# Shaping a minibinder against an acyl carrier protein

The target is an acyl carrier protein from Paenibacillus, or possibly one domain of it.

Target sequence: MIADMNAIDEKVSRIVGKVLQHKHPIAMDQVLYPYGLDSMKIIELIVQLEDQFNILLDDNELYFENFSNKRDIIARVKRKLYGQPY

The site runs along a helix bearing the target's S39, M40, I43, V47 and E50, then continues through a loop to L62, Y63 and F64. It mixes hydrophobic patches with acidic side chains. A 92-residue minibinder meets it mainly with the second and third of its three helices.

Starting binder: REELREREREERRPIIRARAEEVIRIRARTNPGSEEGQELIYAIILETLRELPEIIRGEPGVETEEEYREEVREARRDLFEILEEFEEELEQ

Co-folded model of the target and the binder:
Amino acid sequence: MIADMNAIDEKVSRIVGKVLQHKHPIAMDQVLYPYGLDSMKIIELIVQLEDQFNILLDDNELYFENFSNKRDIIARVKRKLYGQPY
Amino acid sequence: REELREREREERRPIIRARAEEVIRIRARTNPGSEEGQELIYAIILETLRELPEIIRGEPGVETEEEYREEVREARRDLFEILEEFEEELEQ
Repeated sequence: MIADMNAIDEKVSRIVGKVLQHKHPIAMDQVLYPYGLDSMKIIELIVQLEDQFNILLDDNELYFENFSNKRDIIARVKRKLYGQPY
Repeated sequence: REELREREREERRPIIRARAEEVIRIRARTNPGSEEGQELIYAIILETLRELPEIIRGEPGVETEEEYREEVREARRDLFEILEEFEEELEQ
């Protein structure tokens, strides 16, 4: 429902903040790599997203560019939850 | 079937650990923020994340798509946990 959609945004923000160990909110379109998103953090982010939302990211969704900002991450999560269950 | 899935988890754990050890060896030999080191680490992680689904697809005890997805997530979680353990040792 509508509340579920807002909850997804908030949960993604919490996960990103935890992974990057960043206390302050990051803007939805802010590029994440200057905030510490590196190769090792990518695996943590993937694991947390898959676990917290009970989804599985496909091979073509694992590339670094898919995690550039919160907006893209949220859109990906919503697509996996509501668009294309496998 | 549950015993088969647990046995398969134990059998694939050395593979996951070997990949994590390879990452940690590169991290130990490069400066944090080294672009070359980050590219090598990324390649190994990406290859491992892609490899695990194929290994699991062939495992006895994994019969449904839901079971398959669960096992892939479990294996990817294992990779992260091993990497986190090694990273803590390096940063101390």

Every structure and binding effect described here is computed, not measured. Each round makes substitutions in the baseline, the best design up to that point.

1. What does V23I+R76Q+L83Y do? It scores far below the starting design. Beforehand, the binder's R76 pairs with the target's E50 and hydrogen-bonds to its L57 backbone, L83 rests on the target's M40, and V23 grazes it. The variant has no reliable modelled placement, so its contacts cannot show which substitution is responsible.

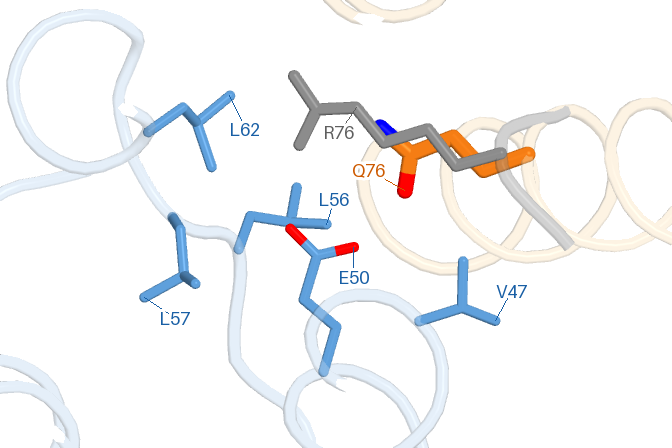
R76Q near the target's E50, L57 and L62, with the old side chain gray, the new one orange and target residues blue. The close-ups each come from a single predicted structure, whose polar contacts are dashed; the description keeps to bonds found in a majority of the models.

2. How does I15L+L49I+V72A fare? It scores level with the baseline and is not kept. Binder position 15 makes no lasting contact, and the smaller A72 still reaches the target's L56. I49 retains the target's L62 but loses I43, while the binder's Y42 gains contacts that may compensate.

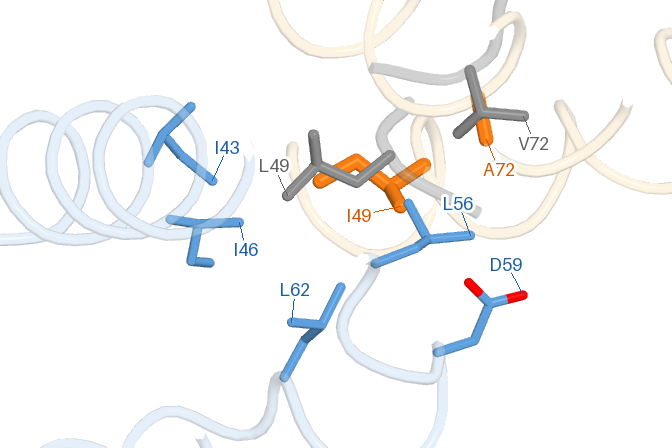
L49I and V72A beside the target's I43, L56 and L62.

3. What happens with Q38R in the second helix? The result is a poorer predicted binder. The binder's Q38 hydrogen-bonds to both the side chain and backbone of the target's S39, whereas arginine only brushes that residue. Glutamine's shorter, neutral amide probably fits this small polar spot more closely.

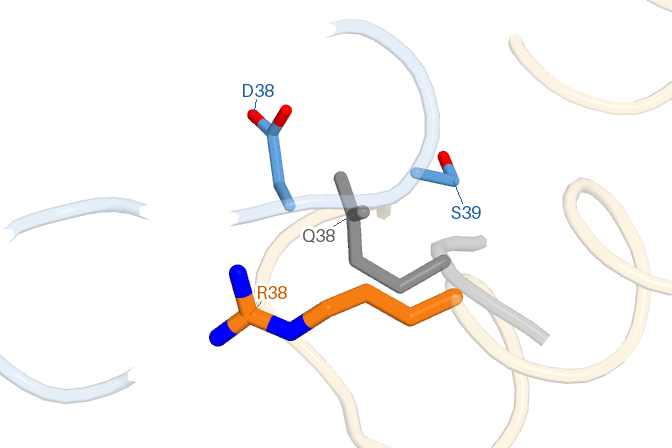
Q38R with the target's D38 and S39.

4. Where does R50I+F80L land? It scores above the baseline and replaces it. Binder position 50 gives up a hydrogen bond and packing with the target's Y63 to lie against D59. In the third helix, L80 touches the same target residues as phenylalanine did: I43, E44 and V47. Leucine may fit that surface more easily, but neither substitution can be credited separately.

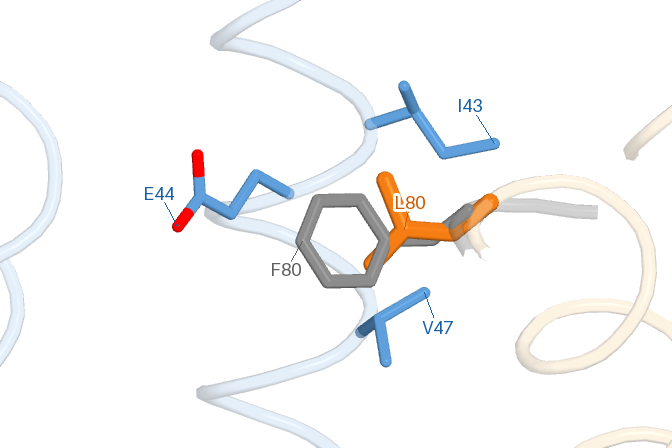
F80L against the target's I43, E44 and V47.

5. What about reversing a charge with E39K? This is superior by the score and carries forward. The binder's glutamate had no stable partner, but lysine lies against the target's F64 and forms a salt bridge with its E65, plausibly a better match for an acidic neighborhood. The binder's S34 and E35 also gain backbone hydrogen bonds to the target's Y33, although a few other contacts lapse.

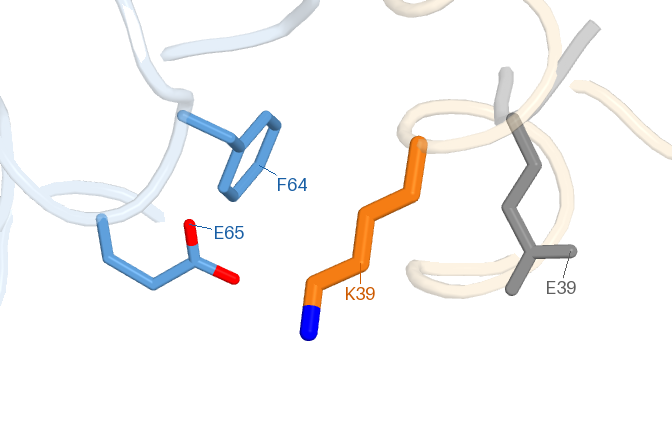
E39K near the target's F64 and E65.

6. How does the same reversal play out at E2K? The score is essentially unchanged, and the baseline stays. Near the start of the binder's first helix, neither side chain holds a contact with the target. Added positive charge seems to need a partner to be useful.

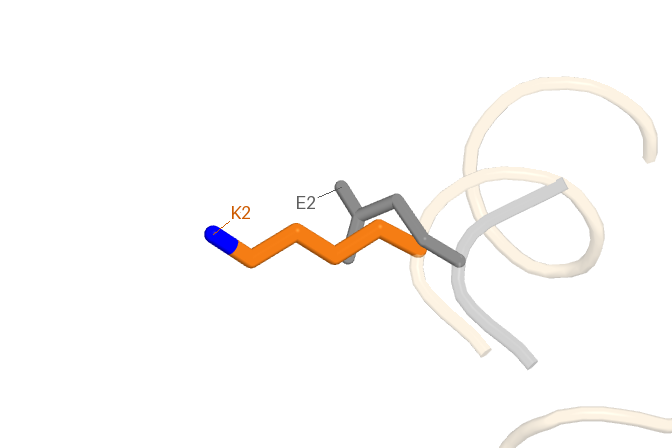
E2K, with no target residue close enough to draw.

7. What comes of enlarging a ring with Y42W? It scores below the baseline. Like tyrosine, the binder's tryptophan touches the target's S39, I42 and F64 and hydrogen-bonds to its L62 backbone, and it adds packing on the target's I46 and L62. However, the binder's S34 and E35 lose the target's Y33. The larger ring may shift the helix at a cost that outweighs the extra packing.

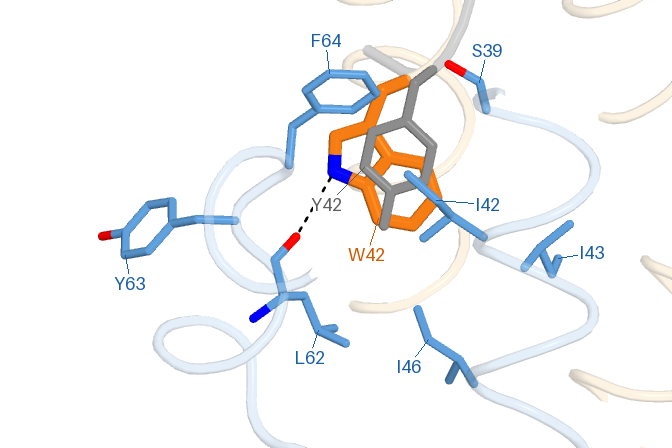
Y42W among the target's S39, I42, I46, L62 and F64.

8. How does R76K compare? Lysine is inferior by the score. It keeps the salt bridge to the target's E50 but loses the hydrogen bond to its L57 backbone, and the binder's L49 and R77 each shed a packing contact. Charge alone appears insufficient: arginine's broad guanidinium group can serve both partners at once.

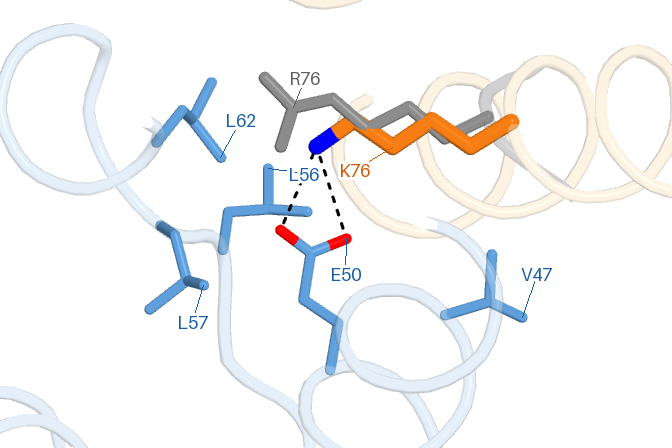
R76K near the target's E50 and L57.

9. What is the effect of I41H+I45N+I50Y? The design is a much poorer predicted binder. The binder's H41 keeps only a glancing contact with the target's S39. N45 hydrogen-bonds to that serine's backbone but puts a polar amide against the target's I43, while Y50 reaches the target's L62 as well as D59. The binder's S34 and E35 also leave the target's Y33. Replacing two interface isoleucines with polar residues is a plausible cause, though not an isolated one.

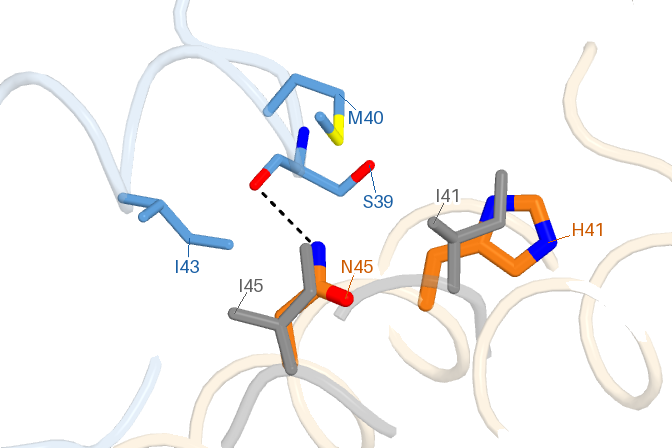
I45N and I41H by the target's S39, M40 and I43.

10. How does E35D+L49H+E87Q turn out? It falls far below the baseline in score. The binder's shorter D35 lets go of the target's Y33, as do its S34 and Q38. H49 still touches the target's I43 and L62, but a polar ring probably suits that hydrophobic pair less than leucine. Q87 settles on the target's M40, which glutamate only skimmed. The losses could come from more than one substitution.

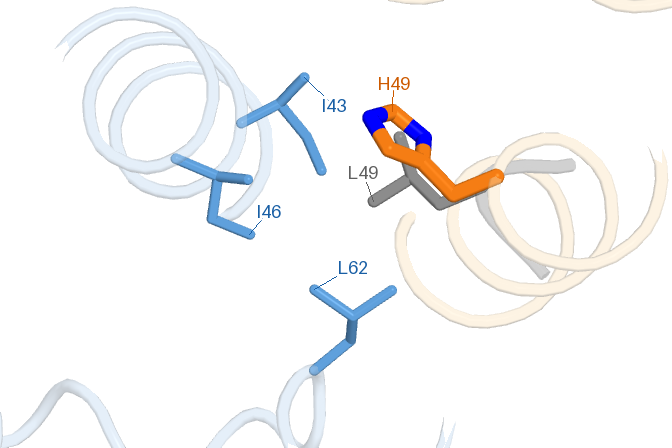
L49H beside the target's I43, I46 and L62.

11. What does I44L+P53S+I82A bring? It gives a better predicted binder and becomes the baseline. Unlike proline, the binder's S53 hydrogen-bonds to the target's D59, and removing proline may also ease the helix. Binder positions 44 and 82 stay out of contact, yet its I24 and R27 now reach the target's M40, while its K39 loses the salt bridge. Internal repacking could therefore matter alongside the new bond.

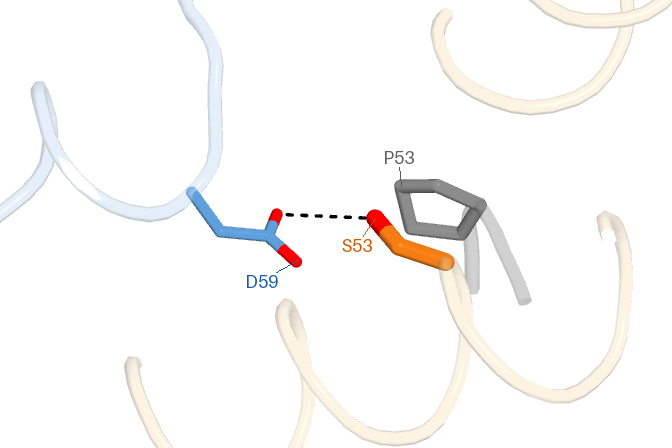
P53S next to the target's D59.

12. What follows from E87M in the third helix? It scores about the same and is set aside. Methionine packs against the target's M40, where glutamate made only light contact. The pairing is chemically reasonable, but more packing at this edge brings no clear predicted gain.

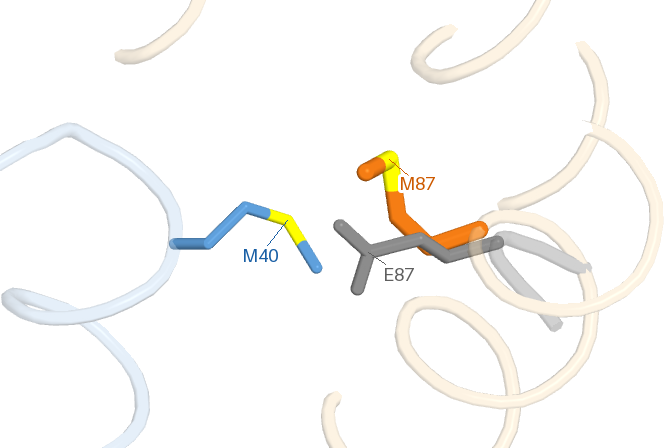
E87M next to the target's M40.

13. And R1S, at the binder's N-terminus? It scores above the baseline and is retained. Neither residue makes a persistent contact with the target, so the interface offers no explanation.

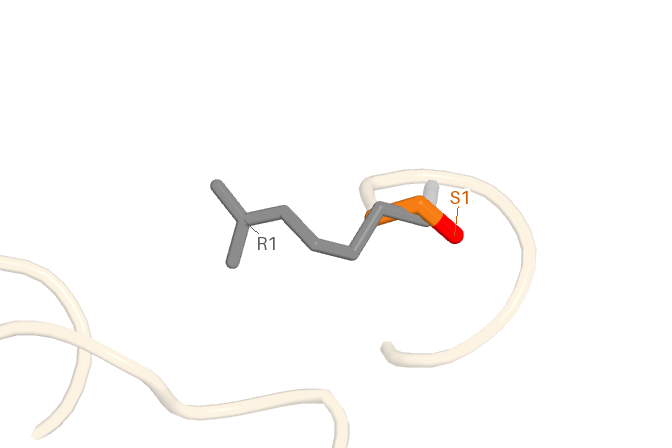
R1S, with no target residue near enough to show.

14. How does I24T+R76M perform? By the score, it is greatly inferior. The binder's T24 no longer reaches the target's M40. Its M76 packs on the target's I46 and V47 but forfeits salt bridges to E50 and D59 and the hydrogen bond to the L57 backbone. Together with round 8, this suggests that arginine's polar network is hard to replace, although I24T may contribute too.

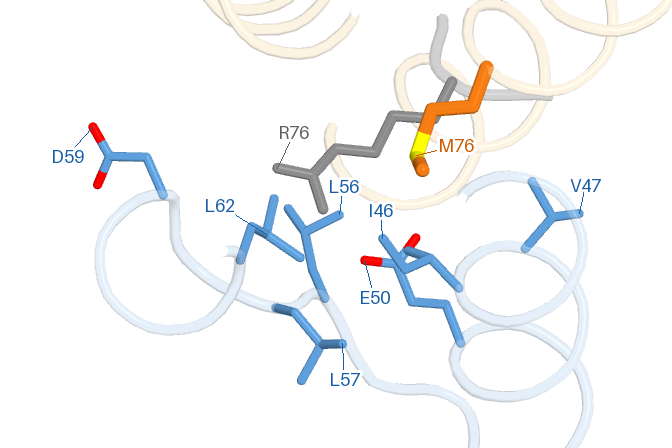
R76M among the target's I46, V47, E50, L57 and D59.

15. What happens with L46V+R73I? This pair makes a poorer predicted binder. The binder's shorter V46 holds the target's L62 but loses Y63, while I73 keeps the target's E50 but loses its packing and hydrogen bond with N54. The binder's S53 and R76 also release the target's D59. Both β-branched replacements may simply lack the reach of the originals.

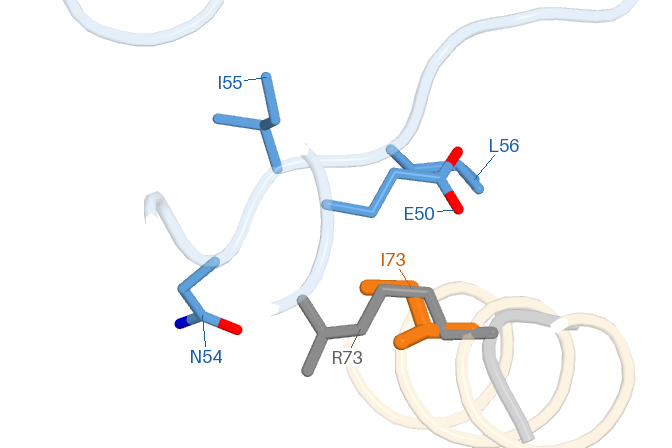
R73I near the target's E50, N54 and L56.

16. Where does I50M+E67D+E84Q leave things? It roughly ties on score, so the baseline stands. The binder's M50 adds the target's Y63 to its D59 contact, and position 67 remains away from the target. Q84 removes a negative charge close to the target's E44, but the binder's L49 loses the target's L62. Small gains and losses may cancel.

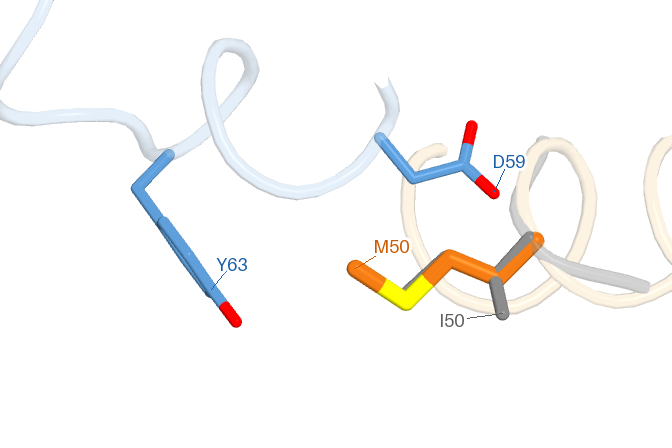
I50M beside the target's D59 and Y63.

17. How about Y42H+L80V? It is inferior by the score. The binder's H42 hydrogen-bonds to the backbones of the target's L62 and F64 but no longer packs on its S39 or I42. V80 keeps the target's I43 and V47 and loses E44, and the binder's E35 leaves the target's Y33. The smaller side chains probably cover the surface less well, though their effects cannot be separated.

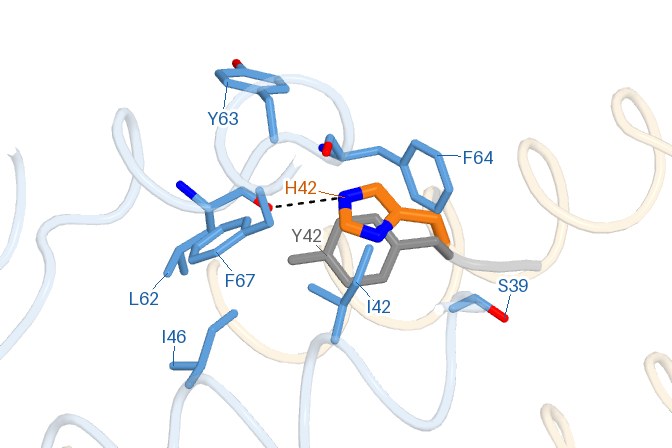
Y42H among the target's S39, I42, L62, Y63 and F64.

18. What results from I41K+I50L+L83F? The variant scores far below the baseline. The binder's K41 only grazes the target's S39, where isoleucine packed. L50 spreads from the target's D59 to D58 and L62, and F83 reaches its I43 as well as M40. Contacts around the target's Y33 rearrange, with the binder's E35 dropping out. As in round 9, losing the binder's I41 accompanies a large fall, but it never changes alone.

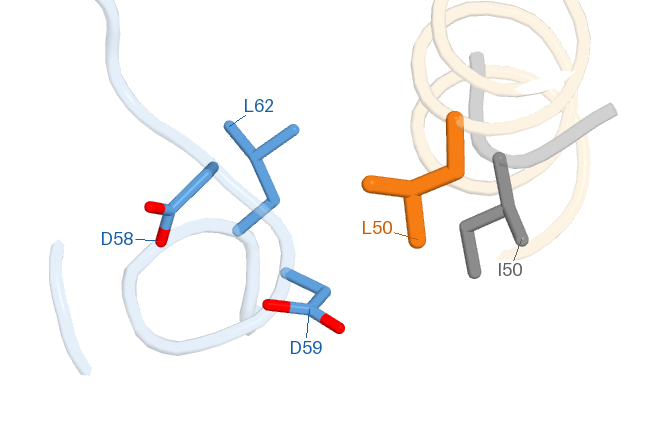
I50L near the target's D58, D59 and L62.

The best design is the one from round 13, combining R1S+E39K+I44L+R50I+P53S+F80L+I82A. It is a far better predicted binder than the start, with a confidently modelled interface.

Final binder: SEELREREREERRPIIRARAEEVIRIRARTNPGSEEGQKLIYALILETLIELSEIIRGEPGVETEEEYREEVREARRDLLEALEEFEEELEQ

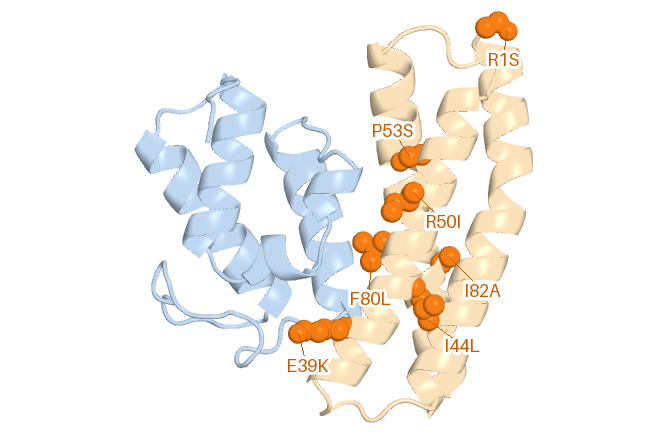
The final complex, with the target pale blue, the binder pale orange and side chains that differ from the start as orange spheres.

What does this target want? The predictions favor a hydrophobic center of moderate-sized side chains, with the binder's I45, L46, L49 and L80 covering the target's I43, V47, L62 and Y63. The binder's I41 adjoins the target's S39, and its I24 and L83 meet the target's M40. Designs with polar or shorter replacements here generally score lower, although that evidence comes from combined substitutions.

Around the center, the clearest predicted preferences are for the binder's Q38 at the target's S39, K39 by its F64, tyrosine rather than tryptophan at binder position 42, and R76 linking the target's E50 and L57 backbone. With less certainty, the predictions also favor the binder's R73 at the target's N54, S53 at its D59 and E35 at its Y33. They argue against treating lysine as interchangeable with arginine, or adding bulk that gains local contacts while disturbing those at the target's Y33.